User: How can a small helical protein grip a surface where acidic and basic side chains crowd around nonpolar patches? The target is a bacterial glutamyl-tRNA amidotransferase, possibly just one domain.

Target: MVVPETATMSLKQKITDDMKAAMRSGDTKQRDTIRLLQAAIKQREVDERIVLDDAAVIAVIEKMLKQRRDSIAQYEAALRNDLADKEKDEVAILSAYMPQALNDAEIDTLIAEAISATGAKNMQDMGKVMALLKSRLAGRADMAKVSILIKEKISA

Starting 64-residue minibinder: SLFKRLLELFERPGGLENNREVDRQRAFVKASDLSPDEKARLFEALRPARHAVVVRQMARERRQ

Folding the sequences together gives this model.
């Protein structure tokens, strides 16, 4: 089955469209959170002199989510649930851009396909395998665990 | 004290120039030996600083 090409609106375009909608509706929580996201994307593009693809945008969002989860844990440890709730609101907005997580079987299938496609035979081929997988697994799998699984399959 | 010095920096208008500096200070506070109450207070102070940095960045970009 051919993958439909109509699923090609970039994540950056979706974020831009959502910013416009939030400005029209006056949803200040969403507007302010999206501004933070757009600023983080721009910072990365300027620093690296590139235009981010969807996988790289997902990586920016993952970092922002981790920072907010860390803040939530700290606020809850100090019994500041008022502040934790503000961070949870931002987590909800940012999480809407994340793809569905892959289950273990889906991850195993993608790893096997990448090993086959690259012809990987040893650890020197790890970079090729990871490069092929990065865009498909971004935001959907723990890449440290994926690296371990690749090593196990190559060494078997 | 470390707590008072950081709080003064975070609350001072323009004390943090950009989002990378905000991120660096958050990581530093997280890793420190400050108490949970002190860390929460400092994290609270960083929240409006983060937004102020973004607003200034967007205003500069409009002039270009």
């Amino acid at each position: 089955m051919v993958v439909p090409e109509t699923a090609t609106m970039s994540l950056k375009q979706k974020i831009t469209d959502d910013m416009k909608a939030a400005m029209r509706s006056g949803d200040t929580k969403q507007r302010d959170t999206i501004r933070l996201l757009q600023a983080a994307i721009k910072q990365r593009e300027v620093d690296e002199r590139i235009v981010l693809d969807d996988a790289a945008v997902i990586a920016v969002i993952e970092k922002m989510l981790k920072q907010r989860r860390d803040s939530i844990a700290q606020y809850e440890a100090a019994l500041r649930n008022d502040l934790a709730d503000k961070e949870k609101d931002e987590v909800a907005i940012l999480s809407a851009y994340m793809p569905q997580a892959l289950n273990d079987a889906e991850i195993d299938t993608l790893i096997a396909e990448a090993i086959s496609a690259t012809g990987a035979k040893n650890m020197q081929d790890m970079g090729k395998v990871m490069a092929l997988l990065k865009s498909r697994l971004a935001g959907r799998a723990d890449m440290a665990k994926v690296s371990i699984l690749i090593k196990e399959k190559i060494s078997a | 004290s470390l707590f008072k010095r950081l709080l003064e920096l975070f609350e001072r208008p323009g004390g943090l120039e950009n989002n990378r500096e905000v991120d660096r200070q958050r990581a530093f506070v997280k890793a420190s030996d400050l108490s949970p109450d002190e860390k929460a207070r400092l994290f609270e102070a960083l929240r409006p600083a983060r937004h102020a940095v973004v607003v200034r960045q967007m205003a500069r970009e409009r002039r270009q």

Advisor: It has to match those charges while covering the nonpolar patches, here using its second and third helices. All structures and binding effects discussed are computed, not measured in a laboratory. Each design makes replacements in the baseline, the best binder so far.

User: Would Glu61→Arg bind better or worse than the starting baseline?

Advisor: Far worse, by prediction. In the binder's third helix, glutamate grazes target Lys42, while arginine rests against target Val46. A positive charge near that lysine may be unwelcome.

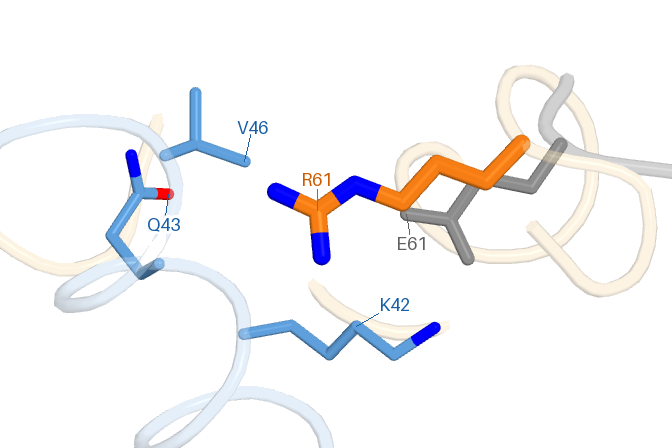
Glu61→Arg near Lys42, Gln43 and Val46, with the old side chain gray, the new one orange and target residues blue. Throughout, dashed lines are the polar contacts of just the one model drawn; some don't hold up in repeat predictions, and the text doesn't count them.

User: Is the interaction likely to be reinforced by Lys30→Val with Glu44→Asp?

Advisor: No, likely undermined. Valine in the second helix gives up lysine's salt bridge to target Asp70. The shorter aspartate in the third keeps target Tyr75 and Leu83 but loses the bridge to Arg80. Either loss could be responsible.

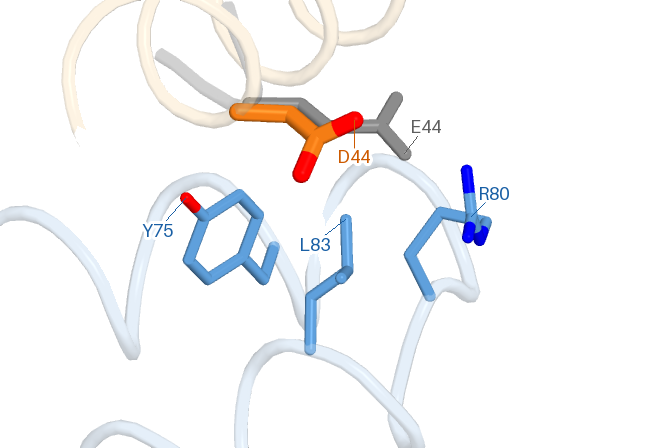
Glu44→Asp beside target Tyr75, Arg80 and Leu83.

User: If we make Asp37→Ser, do we lose affinity?

Advisor: No, we gain it in the prediction, and this becomes the baseline. Both side chains merely brush target Ala78 from the third helix, so local contacts explain little. Elsewhere, binder Arg26 gains hydrogen bonds to target Ser71 and the Gln67 backbone, suggesting slightly different seating.

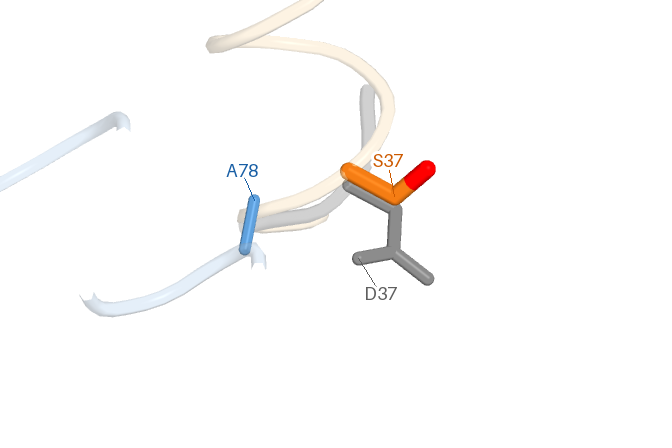
Asp37→Ser beside target Ala78.

User: Would Arg26→Glu bind better or worse?

Advisor: Much worse, as modelled. This second-helix position loses those hydrogen bonds and its packing against target Gln67, and binder contacts with target Gln74 slip too. Nearby target Asp70 may repel the new acid.

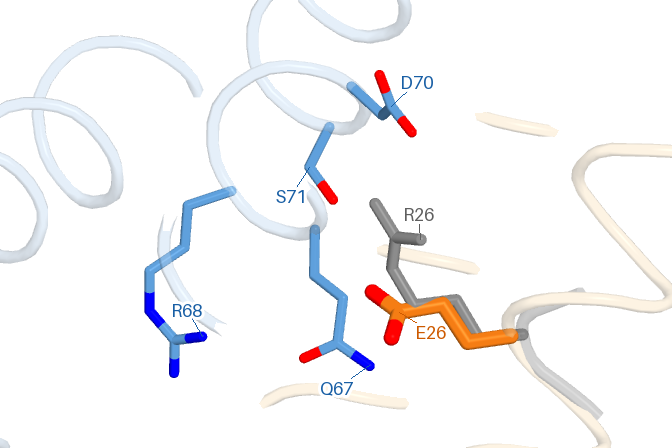
Arg26→Glu among target Gln67, Arg68, Asp70 and Ser71.

User: Is Lys39→Leu likely to reinforce the interaction?

Advisor: No, likely undermined severely. Lysine lies against target Gln74 from the third helix; with leucine, no reliable binding arrangement emerges. A long, polar-tipped side chain may suit that glutamine better than a branched hydrocarbon.

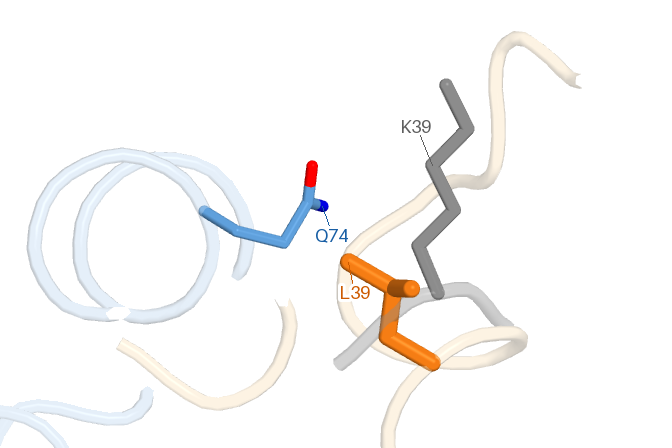
Lys39→Leu near target Gln74, with the variant laid onto the earlier pose.

User: Do we lose affinity with Pro36→Ala and Glu44→Lys?

Advisor: Yes, predicted affinity falls sharply. The baseline has a backbone hydrogen bond between binder Pro36 and target Gln74, and Glu44 pairs with target Arg80. The variant cannot be placed dependably. Lysine facing arginine is a plausible cause, though not isolated.

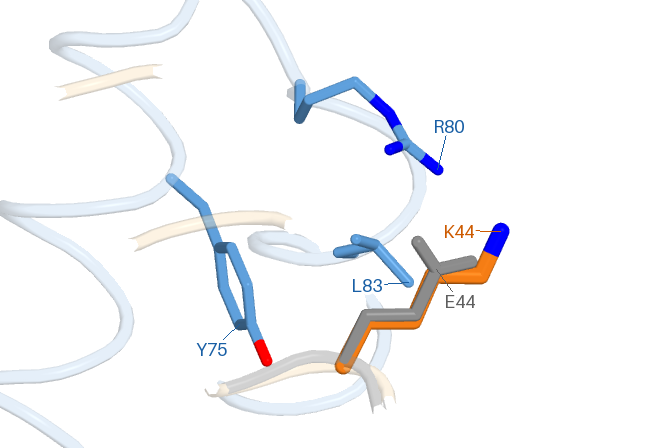
Glu44→Lys near target Tyr75, Arg80 and Leu83, with the variant laid onto the earlier pose.

User: Would Ala40→Ile with Glu61→Gln bind better or worse?

Advisor: Neither; the prediction is about the same, so the baseline stays. Isoleucine extends alanine's contact with target Tyr75 to Gln74 and Ala78, while glutamine keeps touching target Lys42. Binder Pro36 and Lys39 lose hold of Gln74, perhaps cancelling the extra packing.

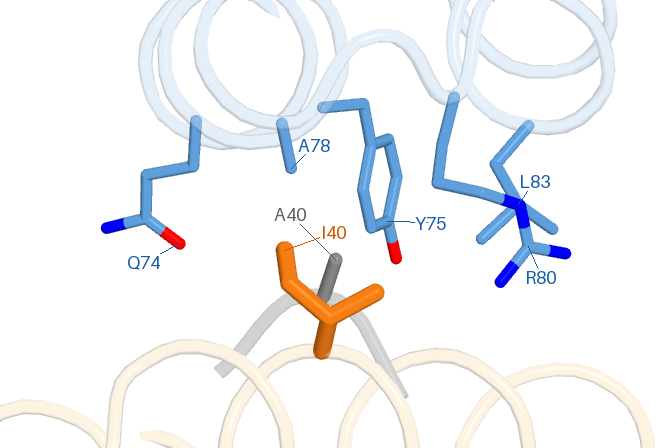
Ala40→Ile among target Gln74, Tyr75 and Ala78.

User: Are Arg26→Met and Pro36→Ala likely to reinforce the interaction?

Advisor: No, it is likely left as is, and the baseline stands. Methionine only skims target Ser71, and alanine trades the Gln74 hydrogen bond for contact with target Ala77. Arginine's hydrogen bonds thus seem dispensable, suggesting glutamate's problem at 26 is charge. Tolerating alanine here also points suspicion at Glu44→Lys in the earlier pair.

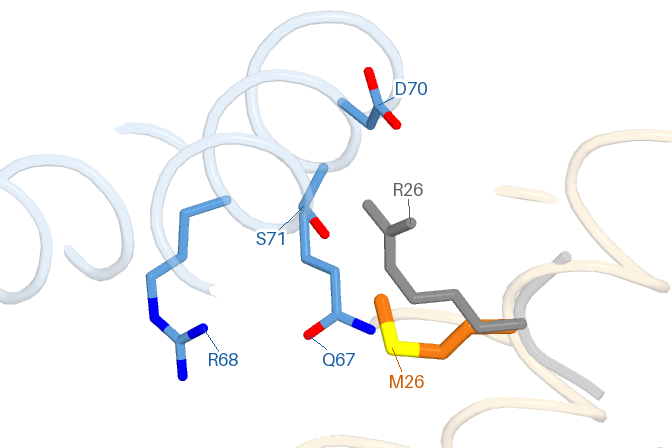
Arg26→Met among target Gln67, Arg68, Asp70 and Ser71.

User: If we make Gln57→Asp, do we lose affinity?

Advisor: Yes, computed affinity falls steeply. Glutamine lightly touches target Ala39 and Lys42 from the third helix, whereas the shorter aspartate holds no lasting contact. Binder Arg26 also leaves target Gln67 and Ser71. These changes hardly explain so large a drop.

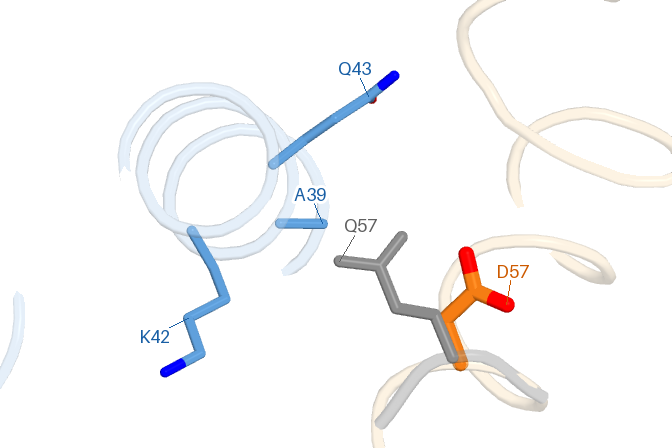
Gln57→Asp near target Ala39, Lys42 and Gln43.

User: Would Lys30→Arg bind better or worse?

Advisor: Far worse, the model predicts, although the salt bridge to target Asp70 survives. Binder Arg26 loses its contacts, while binder Arg50 gains bridges to target Glu87 and Glu90 but approaches the positive Arg68. The bulkier arginine may shift the whole binder.

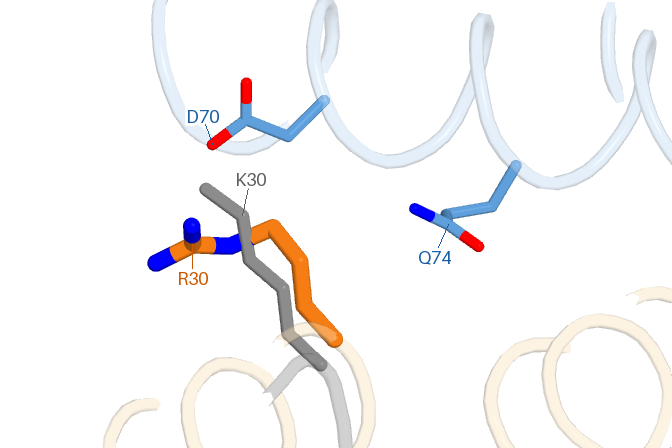
Lys30→Arg beside target Asp70 and Gln74.

User: Is the interaction likely to be reinforced by Lys39→His with Phe43→Arg?

Advisor: No, likely undermined badly, with the binder sitting differently. Histidine loses target Gln74. Phenylalanine, in the third helix, nestles against target Ser71, Gln74 and Tyr75, but arginine just grazes target Leu36. Losing the aromatic packing is probably costly, though either replacement could contribute.

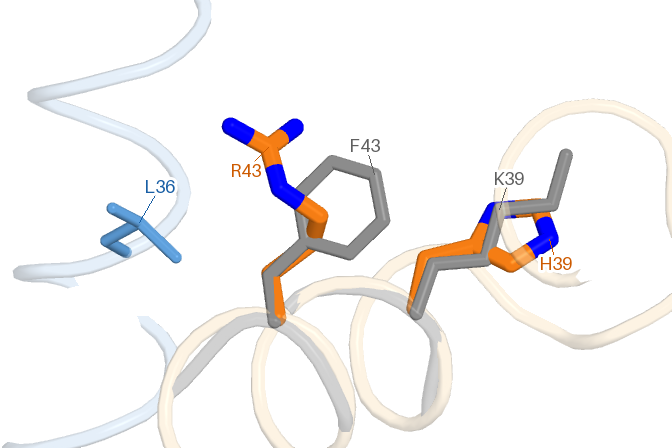
Phe43→Arg and Lys39→His with target Leu36, the old binder laid onto the new pose.

User: Do we lose affinity with Lys30→Ser and Glu44→Asp?

Advisor: Yes, it is predicted to fall. The bridges to target Asp70 and Arg80 disappear again. Polar serine fares like valine, consistent with lost charge pairing, but both designs contain Asp44, so the effects remain entangled.

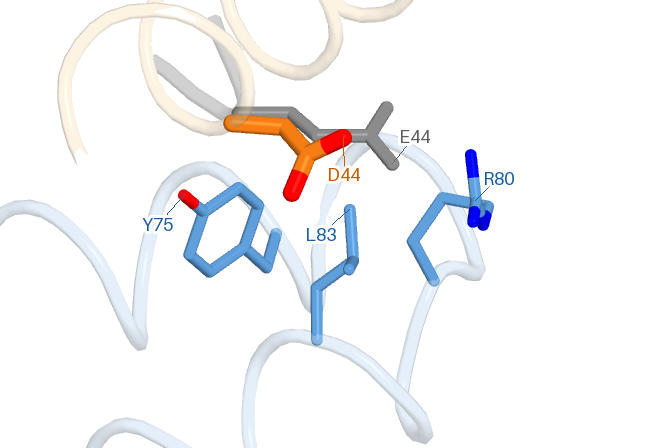
Glu44→Asp near target Tyr75, Arg80 and Leu83.

User: Would Arg47→Tyr bind better or worse?

Advisor: Much worse, by prediction. From the third helix, arginine forms salt bridges with target Glu87 and Glu90. Tyrosine touches both and hydrogen-bonds to Glu90, but cannot offset their charge. Binder Arg50 picks up those bridges, apparently without compensating.

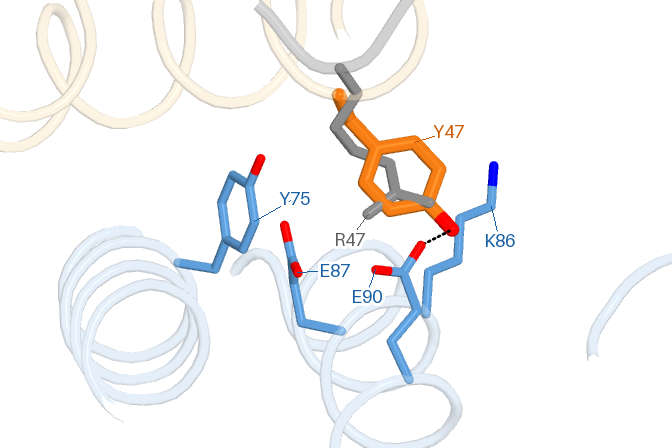
Arg47→Tyr facing target Glu87 and Glu90.

User: Are Arg20→Tyr and Lys39→Ser likely to reinforce the interaction?

Advisor: No, likely undermined greatly, with no trustworthy placement. The replacements remove the second helix's salt bridge to target Asp47 and the lysine resting on target Gln74. Since another replacement of Lys39 is damaging alone, Arg20's own importance stays uncertain.

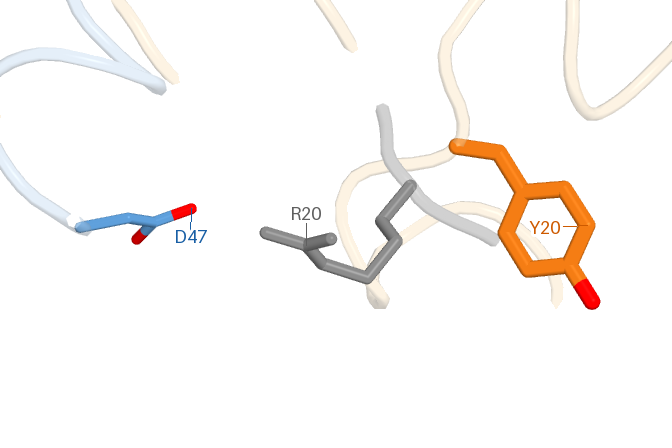
Arg20→Tyr near target Asp47, with the variant laid onto the earlier pose.

User: If we make Asn19→Leu and Met58→Glu, do we lose affinity?

Advisor: No, we are predicted to gain it, making this the baseline. Asparagine in the second helix scarcely reaches target Ala40; leucine covers the nonpolar Leu36, Ala39 and Ala40, with a backbone hydrogen bond to Gln43. In the third helix, glutamate gives up methionine's contacts with target Gln38 and Ala39 but adds a salt bridge to Arg35. Both suit their surroundings, and neither can be credited alone.

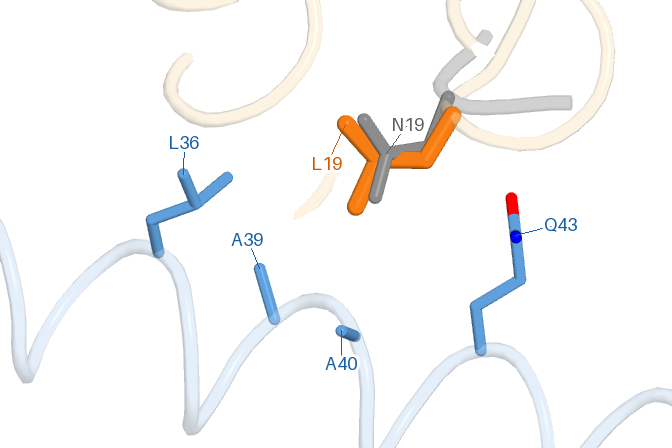
Asn19→Leu against target Leu36, Ala39, Ala40 and Gln43.

User: Would Arg47→Lys bind better or worse?

Advisor: Far worse, as computed. Lysine still bridges target Glu87 and Glu90, yet binder Leu19 loses target Ala40 and Gln43. Charge alone seems insufficient; arginine's reach and broad hydrogen-bonding tip may hold the binder in register.

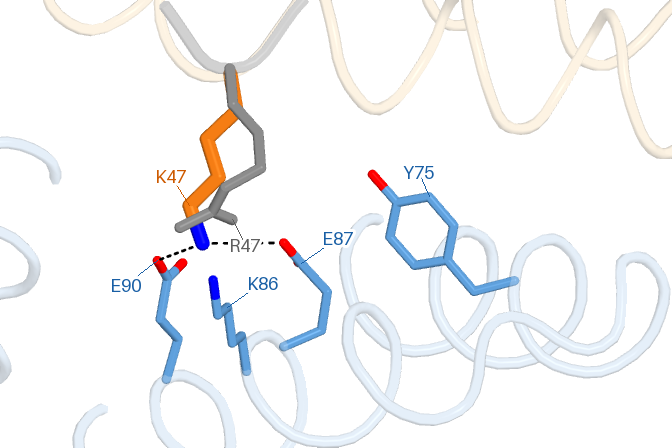
Arg47→Lys facing target Glu87 and Glu90.

User: Which design comes out best?

Advisor: The one carrying Asp37→Ser, Asn19→Leu and Met58→Glu, predicted to bind far better than the start, with a confidently modelled interface.

Final binder: SLFKRLLELFERPGGLENLREVDRQRAFVKASDLSPSEKARLFEALRPARHAVVVRQEARERRQ

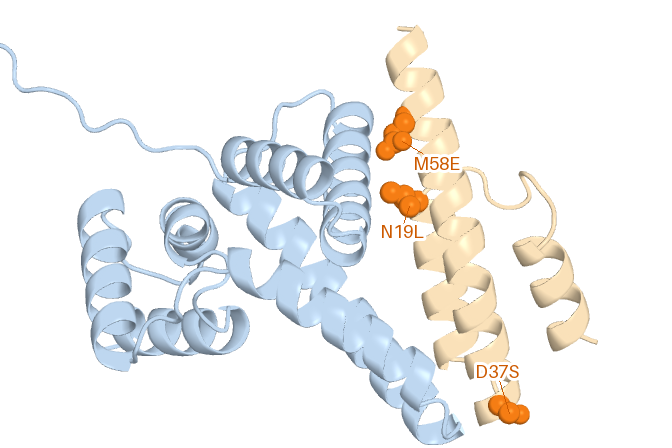
The final complex, with the target pale blue, the binder pale orange and side chains that differ from the start as orange spheres.

User: What does this target want from a binder?

Advisor: The predictions favor nonpolar packing surrounded by well-fitted polar groups. Binder Phe43 lies against target Tyr75, and Leu19 covers the patch around target Leu36, though neither is varied alone. Single replacements support arginine at 47 for target Glu87 and Glu90, lysine at 30 for Asp70, lysine at 39 for Gln74, glutamine at 57 near Ala39, and serine over aspartate at 37. Paired replacements suggest glutamates at 44 and 58 for target Arg80 and Arg35, and possibly arginine at 20 for Asp47.

They disfavor glutamate at binder position 26, aspartate at 57, arginine at 61, and probably a shortened or reversed charge at 44. Avoid treating lysine and arginine as interchangeable: at both 30 and 47, the swap keeps the salt bridging yet greatly weakens predicted binding.